# A helical minibinder for a YbaY family lipoprotein

The target is a YbaY family lipoprotein from Dokdonella, possibly a single domain of it. Its binding site spans several strands and their neighbouring loops.

Target sequence: MRQLLSLFLALGLVACQSAPRPKAATLSPASTTTAILGQATYLERIRLAPGATLDVQLIDEEGNTIAQQSFAELHGPPYDFALPYDTTRILSTHRYALRATLRNASGHLEFATDTRVAVTPGGTQRVELRLVRAAAANPR

Starting three-helix binder: SAFFRYAERALRIMDNNPDEREAYRQIMREVRRELRRIERRGDSERARRRRRQLINFLPFFRQLYRLRRAARQQ

All structures and outcomes here are computed, and none has been checked by experiment. Each design is compared with the parent sequence, the best so far, and its swaps are kept only if it improves on that parent.

## The periphery and helix 1

What does E45M, in the binder's helix 3, do?

Result: Predicted binding is essentially unchanged. Glu45 only grazes the target's His75 and methionine makes no lasting contact, so little seems to be at stake.

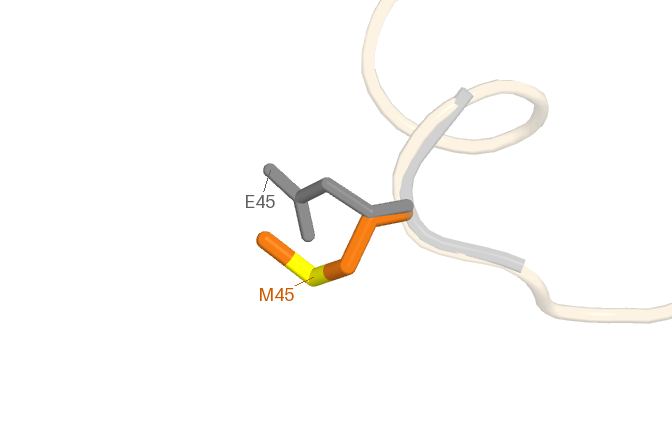
E45M, with the old binder overlaid on the new pose and no target residue near enough to draw; close-ups show old side chains gray, new ones orange and target residues blue. Here and below, any dashes link polar atoms that lie close in one sampled model; the text goes by what most predictions agree on, which may be fewer bonds.

Does removing a charge from helix 2 with E22Q matter?

Result: The design is predicted to bind about equally well. Neither side chain at position 22 holds on to the target.

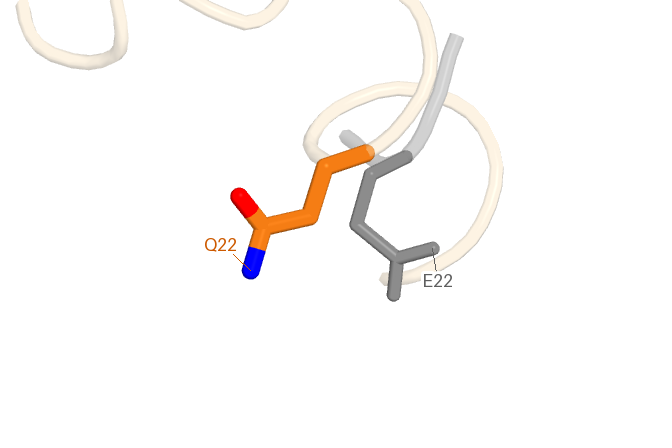
E22Q, with no target residue in range.

What happens when F3R in helix 1 accompanies L67I in helix 3?

Result: The design is predicted to bind far worse, with no reliable pose. In the parent, Phe3 lies against the target's Asp80, Phe81 and Ala82, and Leu67 against its Thr33, Pro84 and Tyr85. Adding charge to one packed spot or reshaping the other could be responsible.

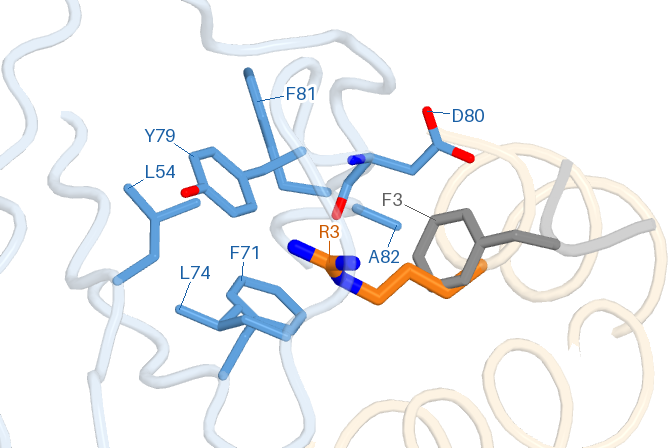
F3R, overlaid on the earlier pose, near target Asp80, Phe81 and Ala82.

How does M14F, in helix 1, fare?

Result: It is predicted to bind better and becomes the parent sequence. Neither methionine nor phenylalanine steadily touches the target, so contacts do not explain the gain. The ring might help the binder's own helices pack.

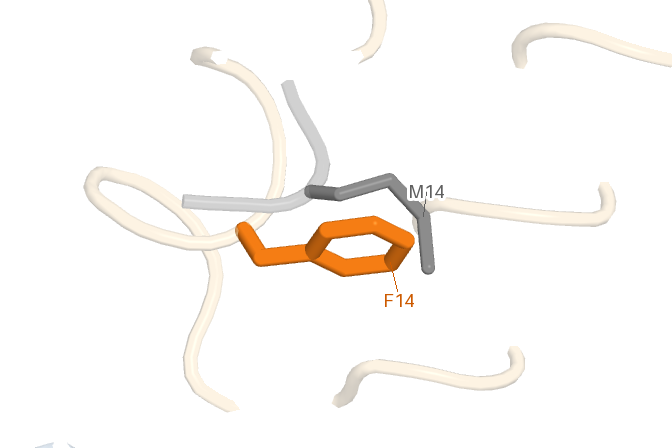
M14F, with no target residue close enough to show.

What follows from F4N and A7L together in helix 1?

Result: Predicted binding is much worse, and no dependable pose emerges. The parent's Phe4 covers the target's Leu37, Gly38, Gln39, Asp80 and Arg126, while Ala7 also meets Leu37. Asparagine gives up a broad ring, and leucine may crowd the space beside it.

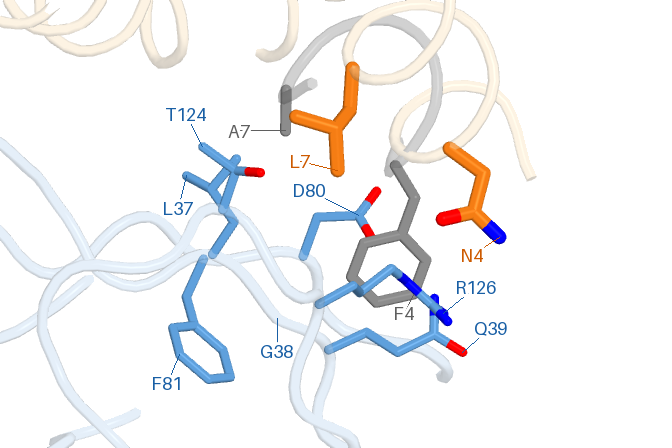
F4N and A7L near target Leu37, Gly38, Gln39 and Arg126.

## The far end of helix 3

What is the effect of shortening a side chain with L67A?

Result: This design is predicted to bind far worse. Leu67 rests on the target's Pro84 and Tyr85, whereas alanine merely brushes Asp86. The binder shifts, and although its Gln63 gains hydrogen bonds, helix 3 loses packing on the target's Ala35, Glu73 and His75. Leucine's nonpolar bulk probably helps seat the whole helix.

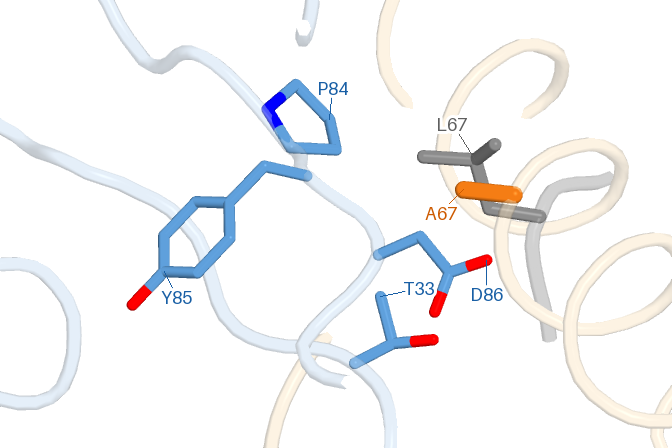
L67A near target Pro84, Tyr85 and Asp86.

And R68F, one position along?

Result: The swap is predicted to make binding much worse. Both side chains lean on the target's Thr33, and the binder's Leu11 loses touch with the target's Ala35. That hardly explains so large a drop, though flexible, polar arginine may suit this threonine-rich stretch better.

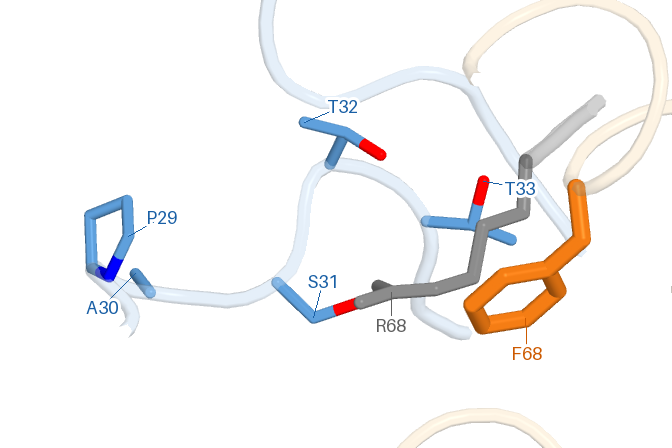
R68F beside target Ser31, Thr32 and Thr33.

## The aromatic positions and other sites

What comes of pairing F3N with F4E?

Result: The pair is predicted to bind worse. Asn3 scarcely reaches the target's Asp80, and Glu4 retains only Leu37 and Arg126. The binder moves, bringing its Phe57 onto the target's Asp80 and Phe81, apparently without making up for the missing rings.

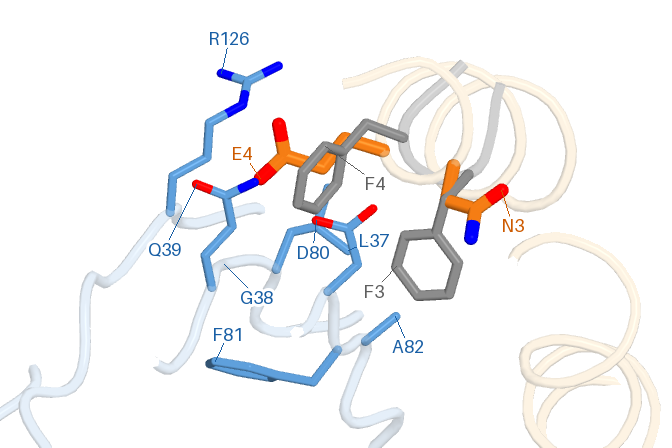
F3N and F4E near target Leu37, Asp80, Phe81 and Arg126.

How does a positive charge, introduced by F4K, compare?

Result: Far worse binding is predicted. Lysine abandons most of the ring's footprint and sits near the target's positive Arg126, which also loses its salt bridge to the binder's Glu8. Repulsion probably compounds the lost packing.

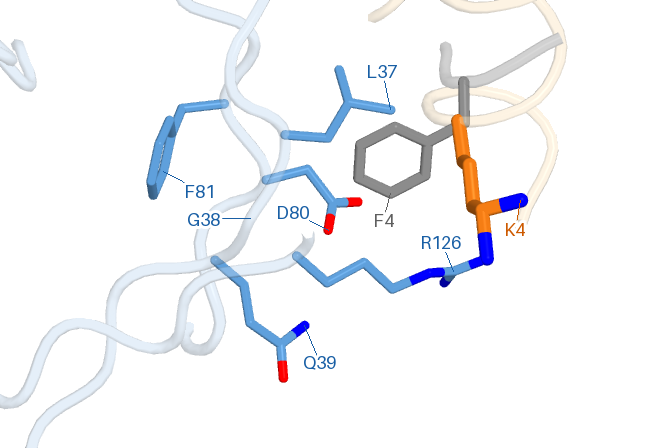
F4K near target Leu37, Gln39 and Arg126.

What do F60W and R68S do together in helix 3?

Result: They are predicted to make binding much worse. Phe60 sits on the target's Ala35, Ala82 and Pro84. In a shifted pose, the larger tryptophan meets Phe71 and Ala82, hydrogen bonding to the latter's backbone, while Ser68 lets go of Thr33. Either swap could account for the decline.

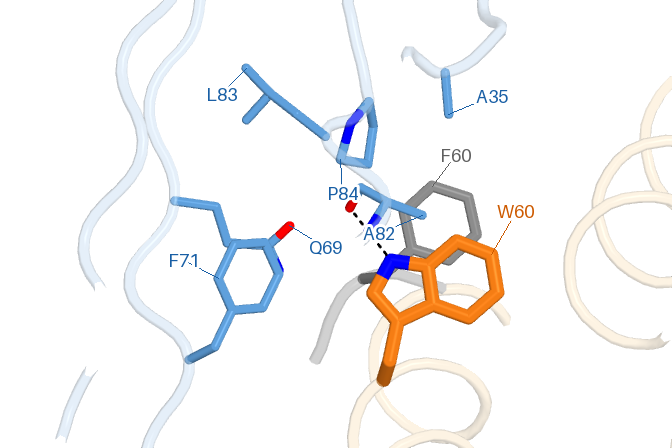
F60W among target Ala35, Phe71, Ala82 and Pro84.

What about E20L in helix 2 with L67W?

Result: The design is predicted to bind far worse and has no trustworthy pose. Glu20 only skims the target's Pro29, so an oversized tryptophan against Pro84 and Tyr85 is the likelier cause, though the swaps are not separated.

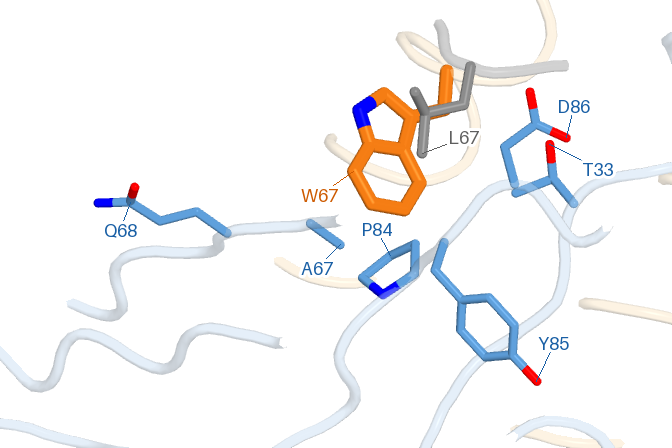
L67W near target Thr33, Pro84 and Tyr85.

What does F4N do alone?

Result: It is predicted to bind worse. Asparagine makes only glancing contact with the target's Asp80 and Arg126, leaving Leu37 without the ring's cover. The drop is milder than with A7L included, suggesting that leucine at position 7 adds harm in that pairing.

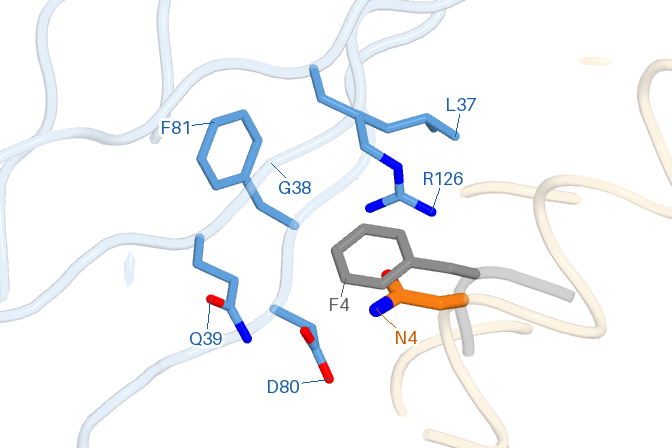
F4N near target Leu37, Asp80 and Arg126.

How do R52N and F60L, both in helix 3, turn out?

Result: Predicted binding is worse. Asn52 still meets the target's His75, but Leu60 moves from Ala35, Ala82 and Pro84 to Phe71 and Phe81. Helix 1 also loses some packing as the pose shifts. Phenylalanine may hold the alignment better, although R52N could contribute.

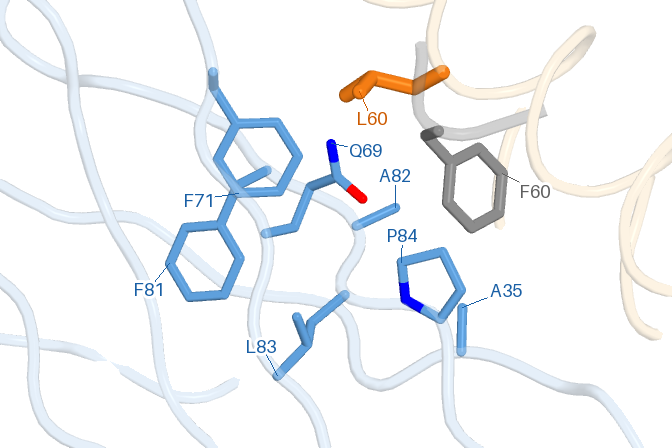
F60L near target Phe71, Phe81, Ala82 and Pro84.

What happens with F4V plus N56H in helix 3?

Result: This combination is predicted to bind far worse. Valine is nonpolar but short, hardly reaching the target's Leu37 and Arg126. His56 trades a hydrogen bond to the target's Glu73 backbone for bonds to the Ala72 and Asp80 backbones, and the binder's Arg52 leaves His75. Either change may be costly.

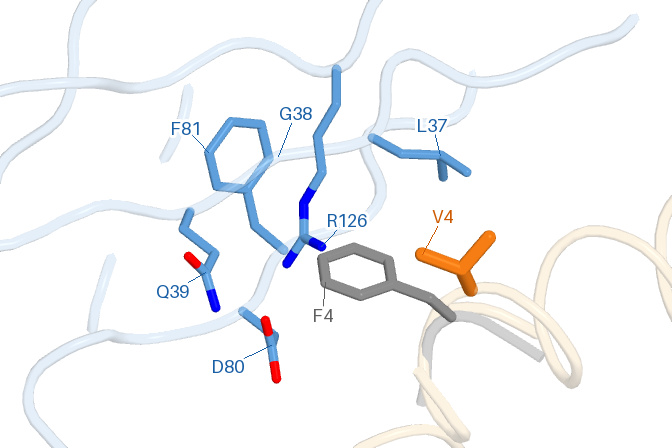
F4V near target Leu37, Gly38 and Arg126.

## Around the target's strands

What is the effect of E8N in helix 1 with P59G in helix 3?

Result: The design is predicted to bind better, and both swaps enter the parent sequence. Asn8 gives up the salt bridge to the target's Arg126, and Gly59 loses proline's faint contact with Gln69 and Ser70. The binder's Leu11 moves onto the target's Leu37, Leu64 meets Thr34, and Gln63 hydrogen bonds to Gln69. Removing a proline may relax helix 3, but neither swap can be credited alone.

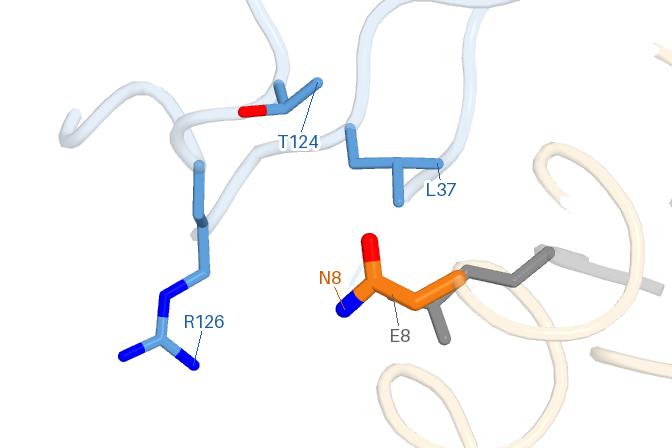
E8N near target Leu37, Thr124 and Arg126.

How does F3M fare with A71Q, late in helix 3?

Result: The pair is predicted to bind worse. Met3 keeps the ring's partners and adds the target's Phe71, while Gln71 forms hydrogen bonds to Thr32 and Asp86. However, the pose shifts and the newly gained contacts of the binder's Leu11, Gln63 and Leu64 disappear, which may outweigh the additions.

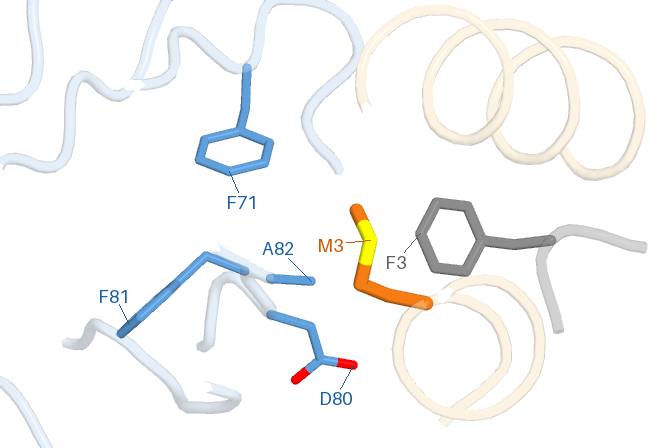
F3M near target Phe71, Asp80, Phe81 and Ala82, with the old binder overlaid on the new pose.

What does Q63S, in helix 3, change?

Result: Binding is predicted to be much worse. Serine still hydrogen bonds to the target's Gln69, so that bond alone does not explain the outcome. The binder's Leu11, Leu64 and Arg68 lose the target's Leu37, Thr34 and Ser31 respectively, hinting that glutamine's length helps maintain the fit.

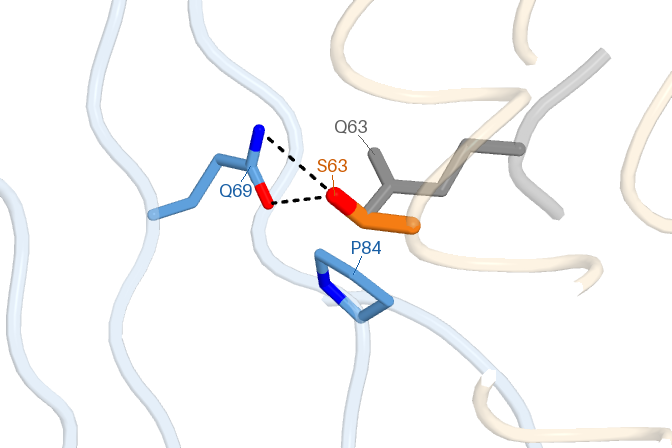
Q63S beside target Gln69 and Pro84.

Do A47N and R50E, early in helix 3, make a difference?

Result: Predicted binding stays about level. Neither position steadily contacts the target before or after, which probably explains why even a charge reversal is tolerated.

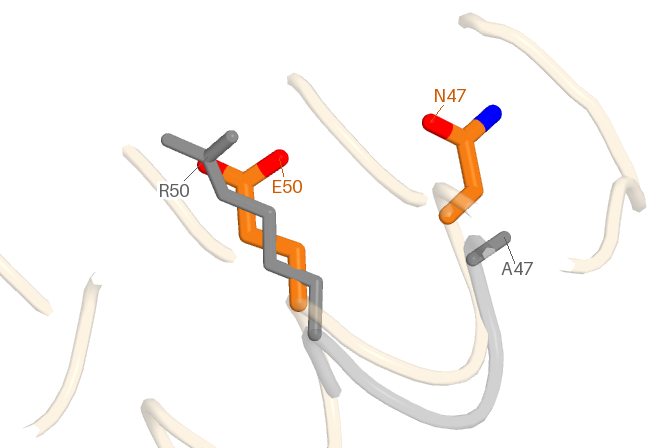
A47N and R50E, with no target residue in range.

What happens when F3L is combined with I55R in helix 3?

Result: The design is predicted to bind far worse. Leu3 keeps the target's Asp80, Phe81 and Ala82, and Arg55 reaches Glu73, where isoleucine had no lasting contact. Yet the binder adopts a different pose, and these local contacts do not reveal which swap is responsible.

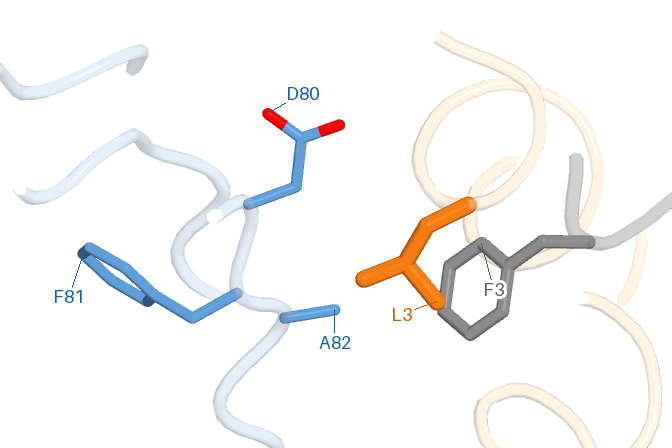
F3L near target Asp80, Phe81 and Ala82, with the old binder overlaid on the new pose.

## The whole interface

The best design carries M14F, E8N and P59G. It is predicted to bind far better than the start, with a confidently modelled interface.

Final sequence: SAFFRYANRALRIFDNNPDEREAYRQIMREVRRELRRIERRGDSERARRRRRQLINFLGFFRQLYRLRRAARQQ

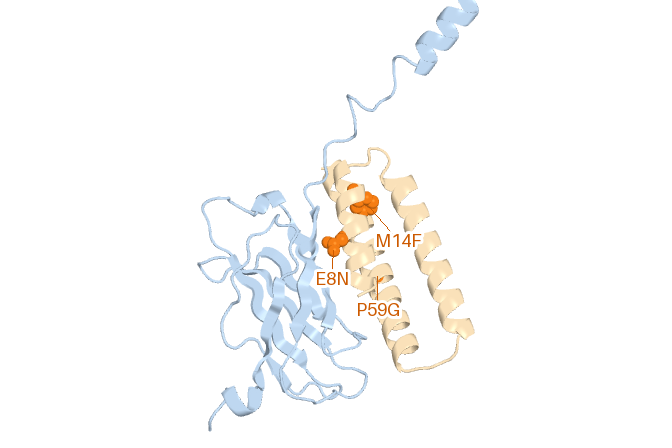
The final complex, with the target pale blue, the binder pale orange and side chains that differ from the start as orange spheres.

The predictions favor a broad aromatic ring at binder position 4, across the target's Leu37 to Gln39 and beside Arg126. Small, polar or charged replacements all appear in poorer designs, and a positive charge is particularly unfavorable. Phenylalanine also seems preferred at position 3, on target residues 80 to 82, and at 60, on Ala35 and Ala82, although these positions change only in paired swaps. Ala7 and Leu11 complete the nonpolar cover of the target's Leu37.

Along helix 3, the predictions favor leucine at 67 against the target's Pro84, glutamine at 63 reaching Gln69, and arginine at 68 beside Ser31 and Thr33. Away from the main contacts, they favor Phe14 and the combination of Asn8 with Gly59, while positions 22, 45, 47 and 50 tolerate the swaps tried. They argue against shortening residues 63 or 67, placing a ring at 68, or gaining local contacts at the expense of the binder's overall seating.